# Side-chain edits in a minibinder against a Bacteroidales Rieske protein

The target is a Rieske domain-containing protein from Bacteroidales, possibly just one domain of it: MRAKIAKLLVIAASFFLPSSCGEDEPEIVPDVPVHIEFYLNEPFYNNITVPMGAVKIPNEGYNNNGIIVFRLNQEEIVAFDATCPQHIAVNASVALDENGSGTATCPHCHTVYYFYNNGYPTKGYKLKSYQVSFRGDLVGIYN

The starting design is an 89-residue minibinder: SLEQDYQEFQQEVLQLMQQEELPPETNDEIAMLFMGFFKQMYQEMQQSSGKRKRLAKKYFNEAQKLFKRYVKKIQRDMRRARRRQEQQQ

Folding the sequences together gives this model.
């Protein structure tokens, strides 16, 4: 009885579902530790107080290329590494386009990334995403 | 009036969205219309009281519904474009 339970727990502990990780495009930009907290009432973050607004936090994420923060709607904020995934060795940092466009463009390959479509371009790899907590005015960006 | 502002904004967005696949400059124009309108209503919600504040919130929410339609269109258009590129191999 107890030995059968222990065998079940071992089997359950090795429960590595063949991953649906391969179902979405793999994230090409390498992981680095990210832990950012800020309040929306800080002047730097004024653009993300309404939907379609974006800011780029400098000196964060992979190779300090920056992290883009985008207000998707009243309840949601999303965040992306600014490193262009098409050619990581070039170490290009995508630049925010016109205020309110919801896009950024790589200065090297000119790929355009759509923040309101989960950082996807029309062709190629998407921007690396980060987790965002949003509660009241407090925003956290994590991986 | 806020109602007229919303109706003009809505008509401009819907007219621009009629194309099957939107050129990048048209997507930029639509995105800027949304940003401008959201900012306007947010400012009204902060600066006004009573009925005008409630109307600003109402039209902010209506604009969010329209934005969801726009995002769905863009997502669909991008899926079609990727499928076409994959089939050209």
């Amino acid at each position: 009885m107890r030995a059968k339970i222990a065998k079940l727990l071992v089997i359950a502990a090795s429960f590595f579902l063949p991953s649906s990780c391969g179902e979405d495009e793999p994230e090409i930009v390498p992981d680095v530790p990210v832990h950012i907290e800020f309040y929306l009432n800080e002047p730097f973050y004024n653009n993300i107080t309404v939907p379609m607004g974006a800011v780029k936090i400098p000196n964060e994420g992979y190779n300090n290329n920056g992290i883009i923060v985008f207000r998707l709607n009243q309840e949601e904020i999303v965040a992306f590494d600014a490193t262009c995934p098409q050619h990581i060795a070039v170490n290009a940092s995508v630049a925010l386009d016109e205020n309110g466009s919801g896009t950024a463009t790589c200065p090297h390959c000119h790929t355009v990334y759509y923040f309101y479509n989960n950082g996807y371009p029309t062709k190629g790899y998407k921007l690396k995403s980060y987790q965002v907590s949003f509660r009241g005015d407090l925003v956290g960006i994590y991986n | 009036s806020l109602e007229q502002d919303y109706q003009e904004f809505q008509q401009e967005v819907l007219q621009l969205m009629q194309q099957e696949e939107l050129p990048p400059e048209t997507n930029d124009e639509i995105a800027m219309l949304f940003m401008g309108f959201f900012k306007q209503m947010y400012q009204e919600m902060q600066q006004s009281s009573g009925k005008r504040k409630r109307l600003a919130k109402k039209y902010f929410n209506e604009a969010q519904k329209l934005f969801k339609r726009y995002v769905k269109k863009i997502q669909r258009d991008m899926r079609r474009a990727r499928r076409r590129q994959e089939q050209q191999q």

The site on the target consists of loops and short stretches of strand. It offers nonpolar surface at V50, P51, M52 and L72 and aromatic rings at Y114, Y116 and Y120, along with more polar segments at N73 to E75 and E98 to S101. Binding effects and structures here are all predicted by computation, and none is measured.

Each round edits a residue in the binder's second or third helix and compares the result with the parent, the best design so far. The first parent is the starting design, which cannot be placed reliably on the target.

Round 1. V71L lengthens a valine in helix 3 whose contacts are undefined in the parent. The edit is predicted to be tolerated, with no clear gain. L71 rests against target Y116, but that contact brings no evident advantage, and the parent stays.

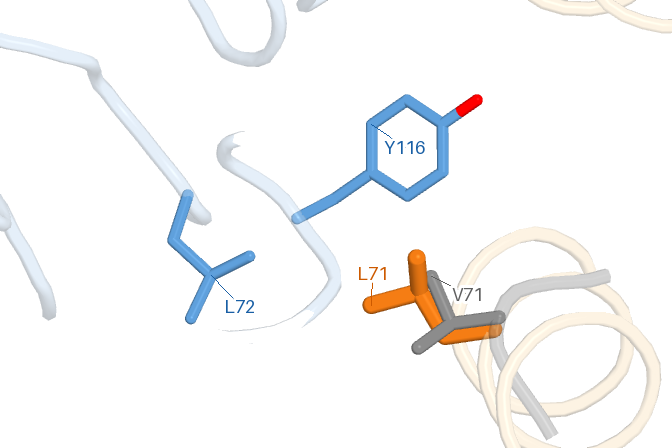
V71L beside target L72 and Y116, with the old side chain in gray, the new one in orange and target residues in blue. The close-ups each come from a single predicted structure, whose polar contacts are dashed; some don't hold up in repeat predictions, and the text doesn't count them.

Round 2. M78R puts a positive charge in place of a helix 3 methionine with no established partners. Predicted affinity decreases. The variant also lacks a dependable pose, so contacts cannot explain the loss. M78 is kept.

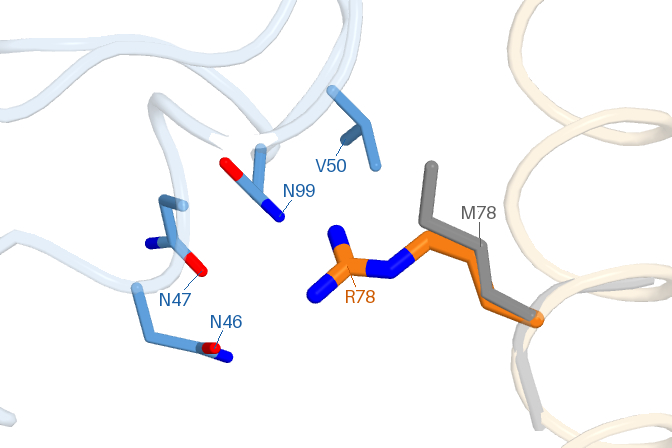
M78R with target N46, N47, V50 and N99, the old binder superimposed on the new pose.

Round 3. F38M trades an aromatic ring in helix 2, again without defined contacts, for a flexible chain. This is predicted to be harmful. The binder's placement remains uncertain, leaving no structural explanation, and the edit is dropped.

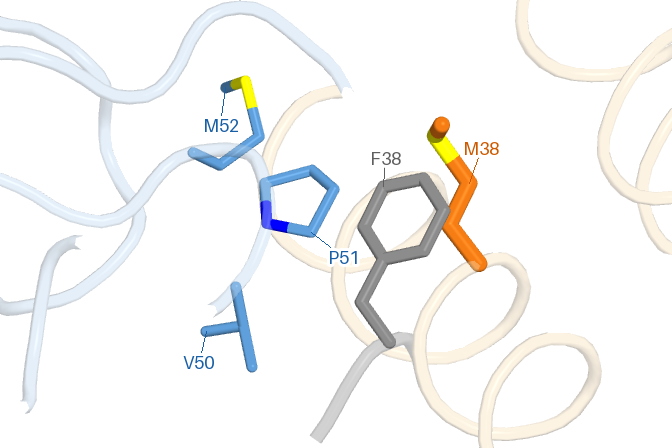
F38M near target V50, P51 and M52.

Round 4. M35N replaces a helix 2 methionine, whose partners are likewise unknown, with a shorter, polar residue. The edit is expected to enhance affinity greatly. The binder now adopts a defined pose, with N35 against target M52. A compact amide may fit beside the neighboring target loops more easily than a long methionine does. This variant becomes the parent.

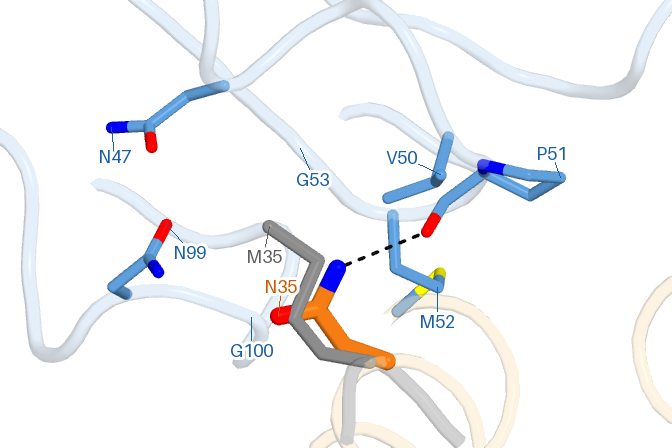
M35N among target N47, V50, P51, M52, G53, N99 and G100.

Round 5. M32A trims a helix 2 side chain that only grazes target N99 and G100. Predicted affinity decreases sharply. A32 makes no lasting contact, although binder L67's position, still a phenylalanine, now meets target L72. The methionine's reach toward the loop may matter more than its light contacts suggest, and it stays.

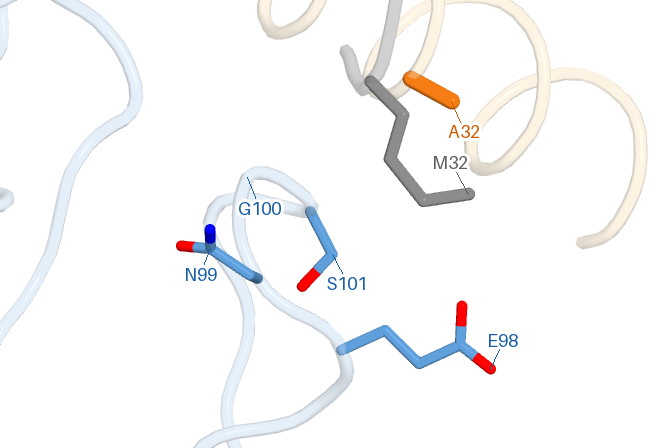
M32A beside target E98, N99, G100 and S101.

Round 6. I74V removes one carbon from a helix 3 residue lying against target Y116. The change is predicted to be advantageous. V74 touches both target Y116 and N117, and binder N35 gains a hydrogen bond to the backbone of target G100. The smaller side chain perhaps lets both helices settle more snugly. The edit is carried forward.

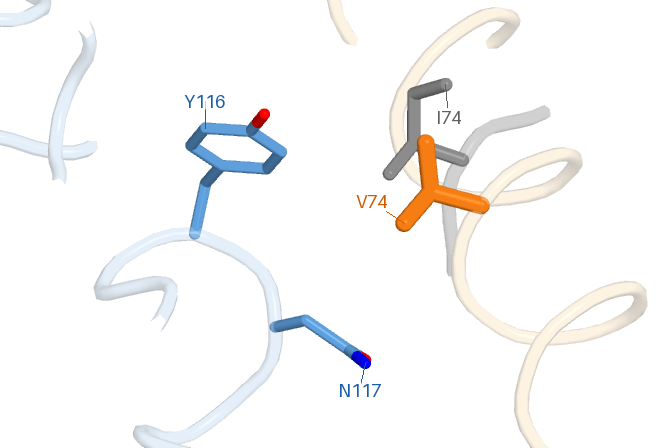
I74V with target Y116 and N117.

Round 7. A31L enlarges a helix 2 alanine that sits against target S101. It is predicted to be severely damaging. The variant no longer has a reliable pose, which suggests that added nonpolar bulk fits poorly against this polar loop. The parent keeps A31.

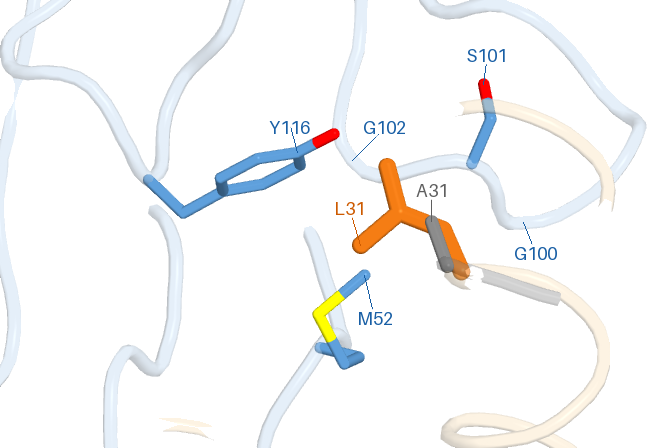
A31L overlaid on the earlier design's pose, with target M52, G100, S101, G102 and Y116.

Round 8. Q64D puts a short acid in helix 3, where glutamine touches target Q74 and hydrogen-bonds to its backbone. Predicted affinity increases. D64 keeps both interactions and adds target N73, despite lying near the like charge of target E75. Binder F60 and F67 gain contacts with target V50 and L72 respectively, and binder N61 hydrogen-bonds to target Q74, while binder R82 loses its bond to the backbone of target G124. A closer fit plausibly outweighs the repulsion, and D64 joins the parent.

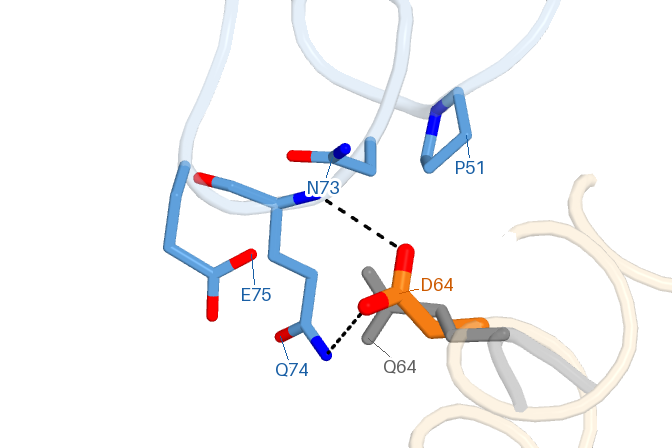
Q64D with target P51, N73, Q74 and E75.

Round 9. Q85S shortens a residue near the end of helix 3 that leans on target K123. The edit is predicted to be harmless. S85 has no persistent partner, so the lysine contact appears dispensable. The parent is unchanged.

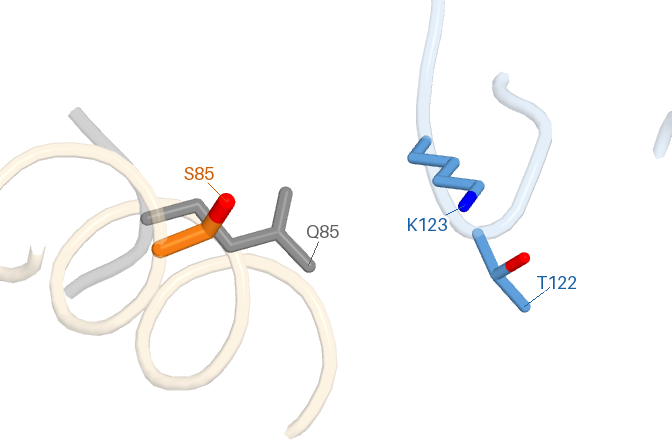
Q85S near target T122 and K123.

Round 10. N27D turns an amide into an acid at a helix 2 position that brushes target Y116. This is expected to reduce affinity. D27 makes the same faint contact, while other interactions shift: binder N35 and R82 gain hydrogen bonds to the target backbone, but binder F38 and D64 part from target M52 and N73 respectively. The charge may be unwelcome, though these mixed changes give no clear cause. N27 remains.

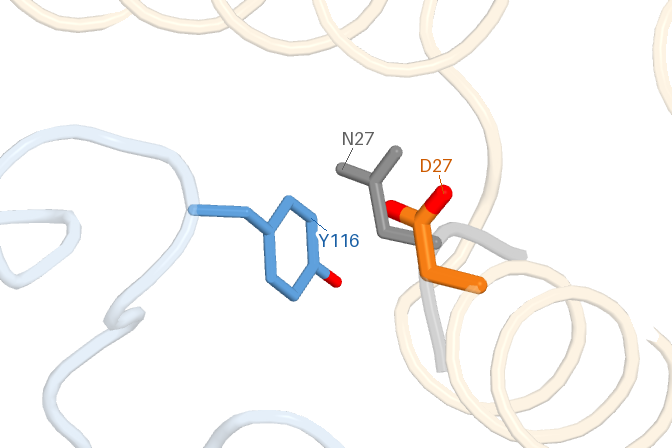
N27D beside target Y116.

Round 11. F38G removes the helix 2 side chain that covers target P51 and M52. Predicted affinity is about the same. G38 just reaches target V50, and binder F67 and V71 lose touch with target Y116. In possible compensation, binder Y42 meets target T49 and binder N35 hydrogen-bonds to the backbone of target P51. The ring seems inessential, but the edit is not adopted.

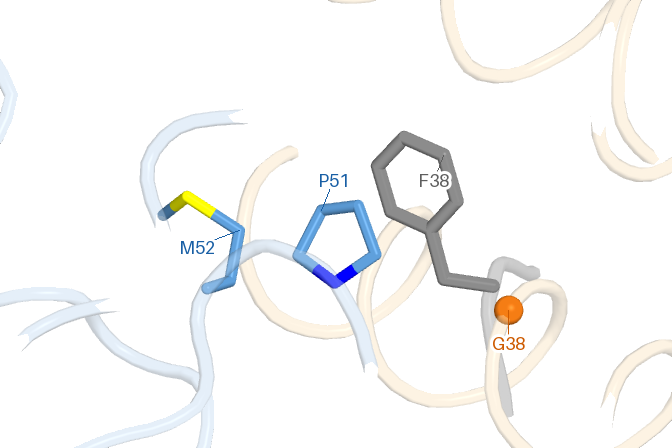
F38G with target P51 and M52.

Round 12. A31V adds two methyl groups to the alanine facing target S101. A large loss of affinity is predicted. V31 touches target M52, S101 and Y116, but binder M32, N35 and F67 lose their respective contacts with target N99, M52 and Y116. As with leucine, nonpolar bulk seems to disturb the surrounding fit, so touching more residues need not help. Alanine stays.

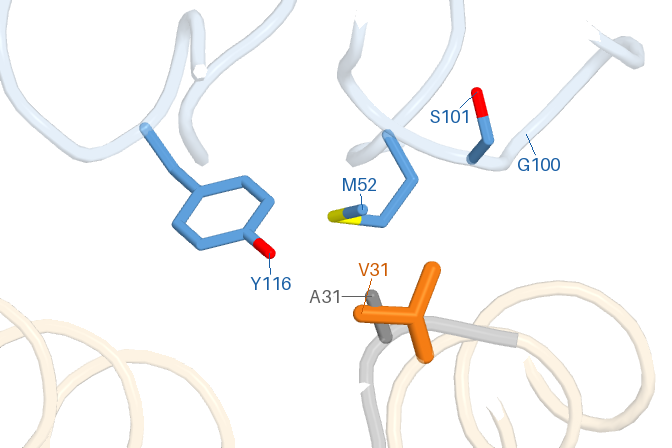
A31V among target M52, G100, S101 and Y116.

Round 13. F67L substitutes a smaller aliphatic side chain for a helix 3 ring that contacts target M52, L72 and Y116. The edit is predicted to be helpful. L67 lies against target P51, M52 and N73. Binder M32 shifts from target N99 to E98 and G100, and binder N35 gains a hydrogen bond to the backbone of target P51. Although binder F38 and D64 give up some contact, leucine probably lets the helices sit better around target M52. This variant is the new parent.

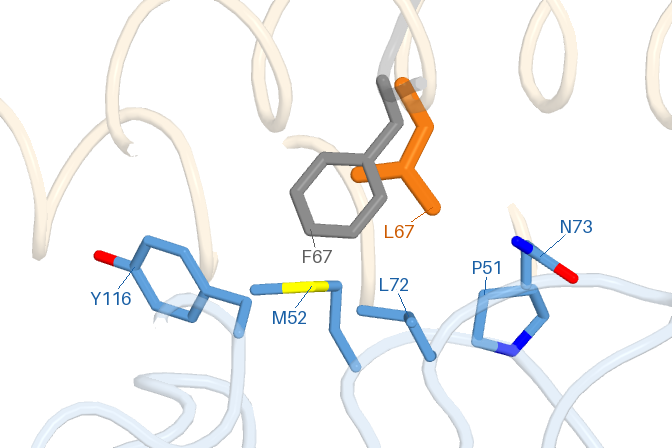
F67L with target P51, M52, L72, N73 and Y116.

Round 14. N27L makes a nonpolar residue of the asparagine that skims target Y116. Little change in affinity is expected. L27 reaches target Y114, but packing at this apparently peripheral position seems to add little. The parent stands.

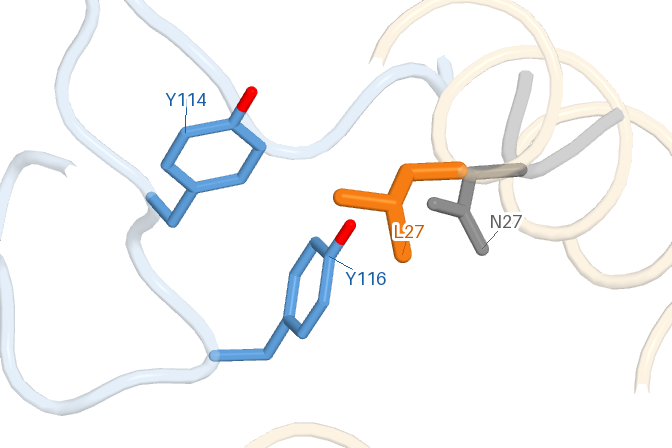
N27L near target Y114 and Y116.

Round 15. K68R alters a helix 3 lysine that touches target N73 and forms a salt bridge with target E75. The swap is predicted to be tolerated. R68 preserves both interactions, so either positive side chain appears to serve. Binder D64 is no longer close to target E75, without evident benefit, and K68 is retained.

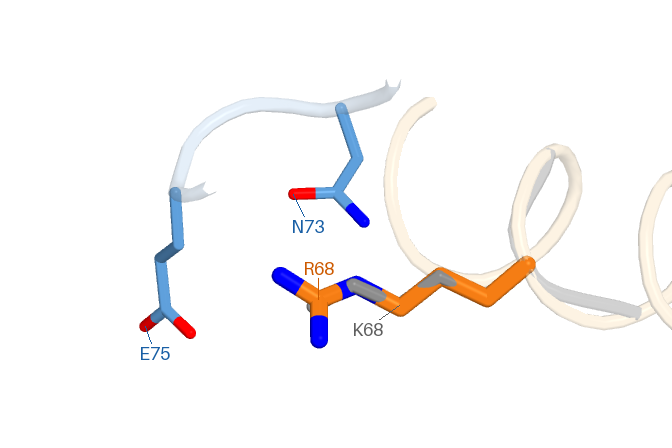
K68R with target N73 and E75.

Round 16. F38V shrinks the side chain that now rests on target V50 and P51. Predicted affinity holds roughly level. V38 keeps both partners, though binder L67 loses target N73. A small hydrophobic group seems able to stand in for the ring, and the parent stays as it is.

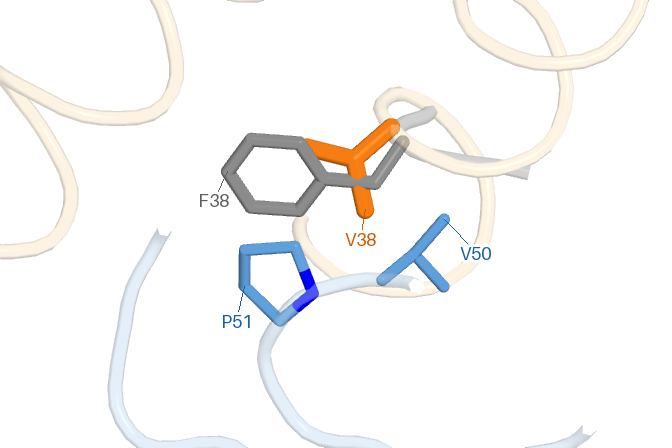
F38V beside target V50 and P51.

Round 17. F38M returns, this time in a parent whose F38 contacts target V50 and P51. Here it is predicted to be harmless. M38 touches only target P51, while binder K39 picks up target V50, and binder M32 gains a contact with target S101 and a backbone-to-backbone hydrogen bond with target G100. The contrast with round 3 suggests that an edit's effect depends on the rest of the binder. F38 is kept.

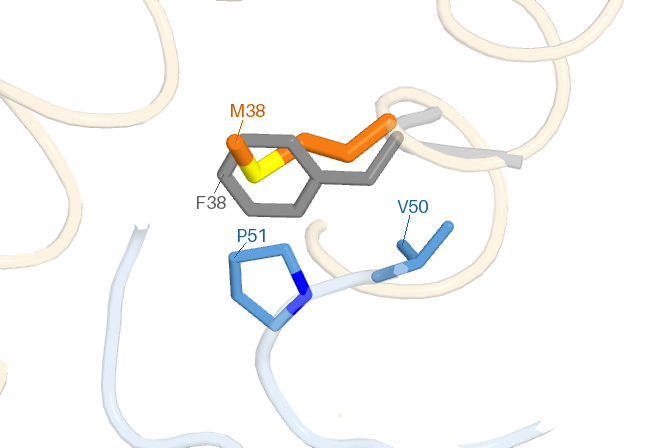
F38M with target V50 and P51.

Round 18. A31N places an amide where alanine meets target S101. The edit is predicted to be tolerated, with no clear advantage. N31 contacts target M52, S101 and Y116, hydrogen-bonding to Y116 and to the backbone of S101. Those bonds may pay for its size in a way leucine and valine cannot, although the parent has also changed since those rounds. A31 stays.

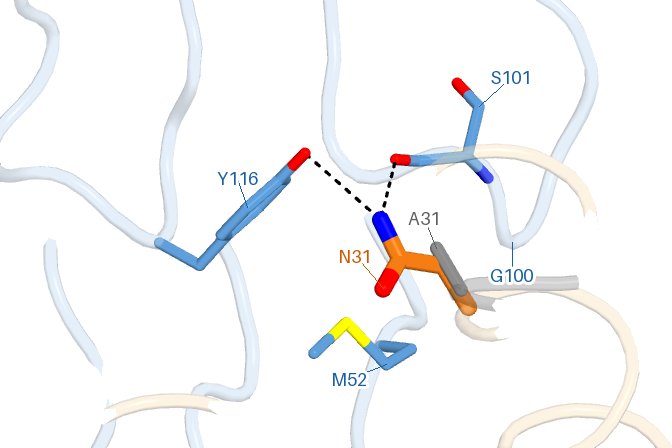
A31N among target M52, G100, S101 and Y116.

The best design overall carries M35N/Q64D/F67L/I74V, has a confidently modelled interface, and is predicted to bind far better than the start: SLEQDYQEFQQEVLQLMQQEELPPETNDEIAMLFNGFFKQMYQEMQQSSGKRKRLAKKYFNEADKLLKRYVKKVQRDMRRARRRQEQQQ

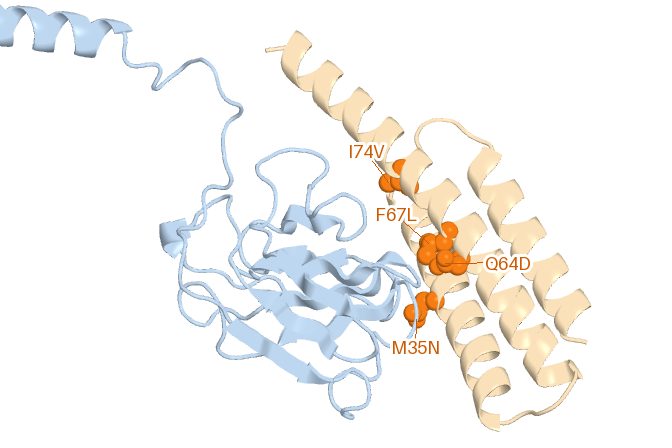
The whole final complex, with the target in pale blue, the binder in pale orange and the side chains of M35N/Q64D/F67L/I74V as orange spheres.

The predictions favor a binder that lays two helices across target V50 to M52, N73 to E75 and Y116. On binder helix 2, they favor alanine at 31 against target S101, with asparagine tolerated, and the long methionine at 32 beside target E98 and G100. Position 35, the source of the largest predicted gain, does well with a short amide that touches target M52 and hydrogen-bonds to the backbone of target P51.

On binder helix 3, they favor compact side chains: aspartate at 64 for the backbone of target Q74, leucine at 67 over target P51 and M52, and valine at 74 on target Y116. Lysine or arginine at 68 pairs with target E75. Binder Y70, V71 and Q75 also gather around target Y116, and binder M78 and R82 extend the interface toward target Y120 to G124, though their individual contributions in this pose are untested.

Binder position 85 appears permissive, as does 38 once the pose is established. The predictions argue against leucine or valine at 31, alanine at 32, aspartate at 27 and, on the evidence of the starting design alone, arginine at 78.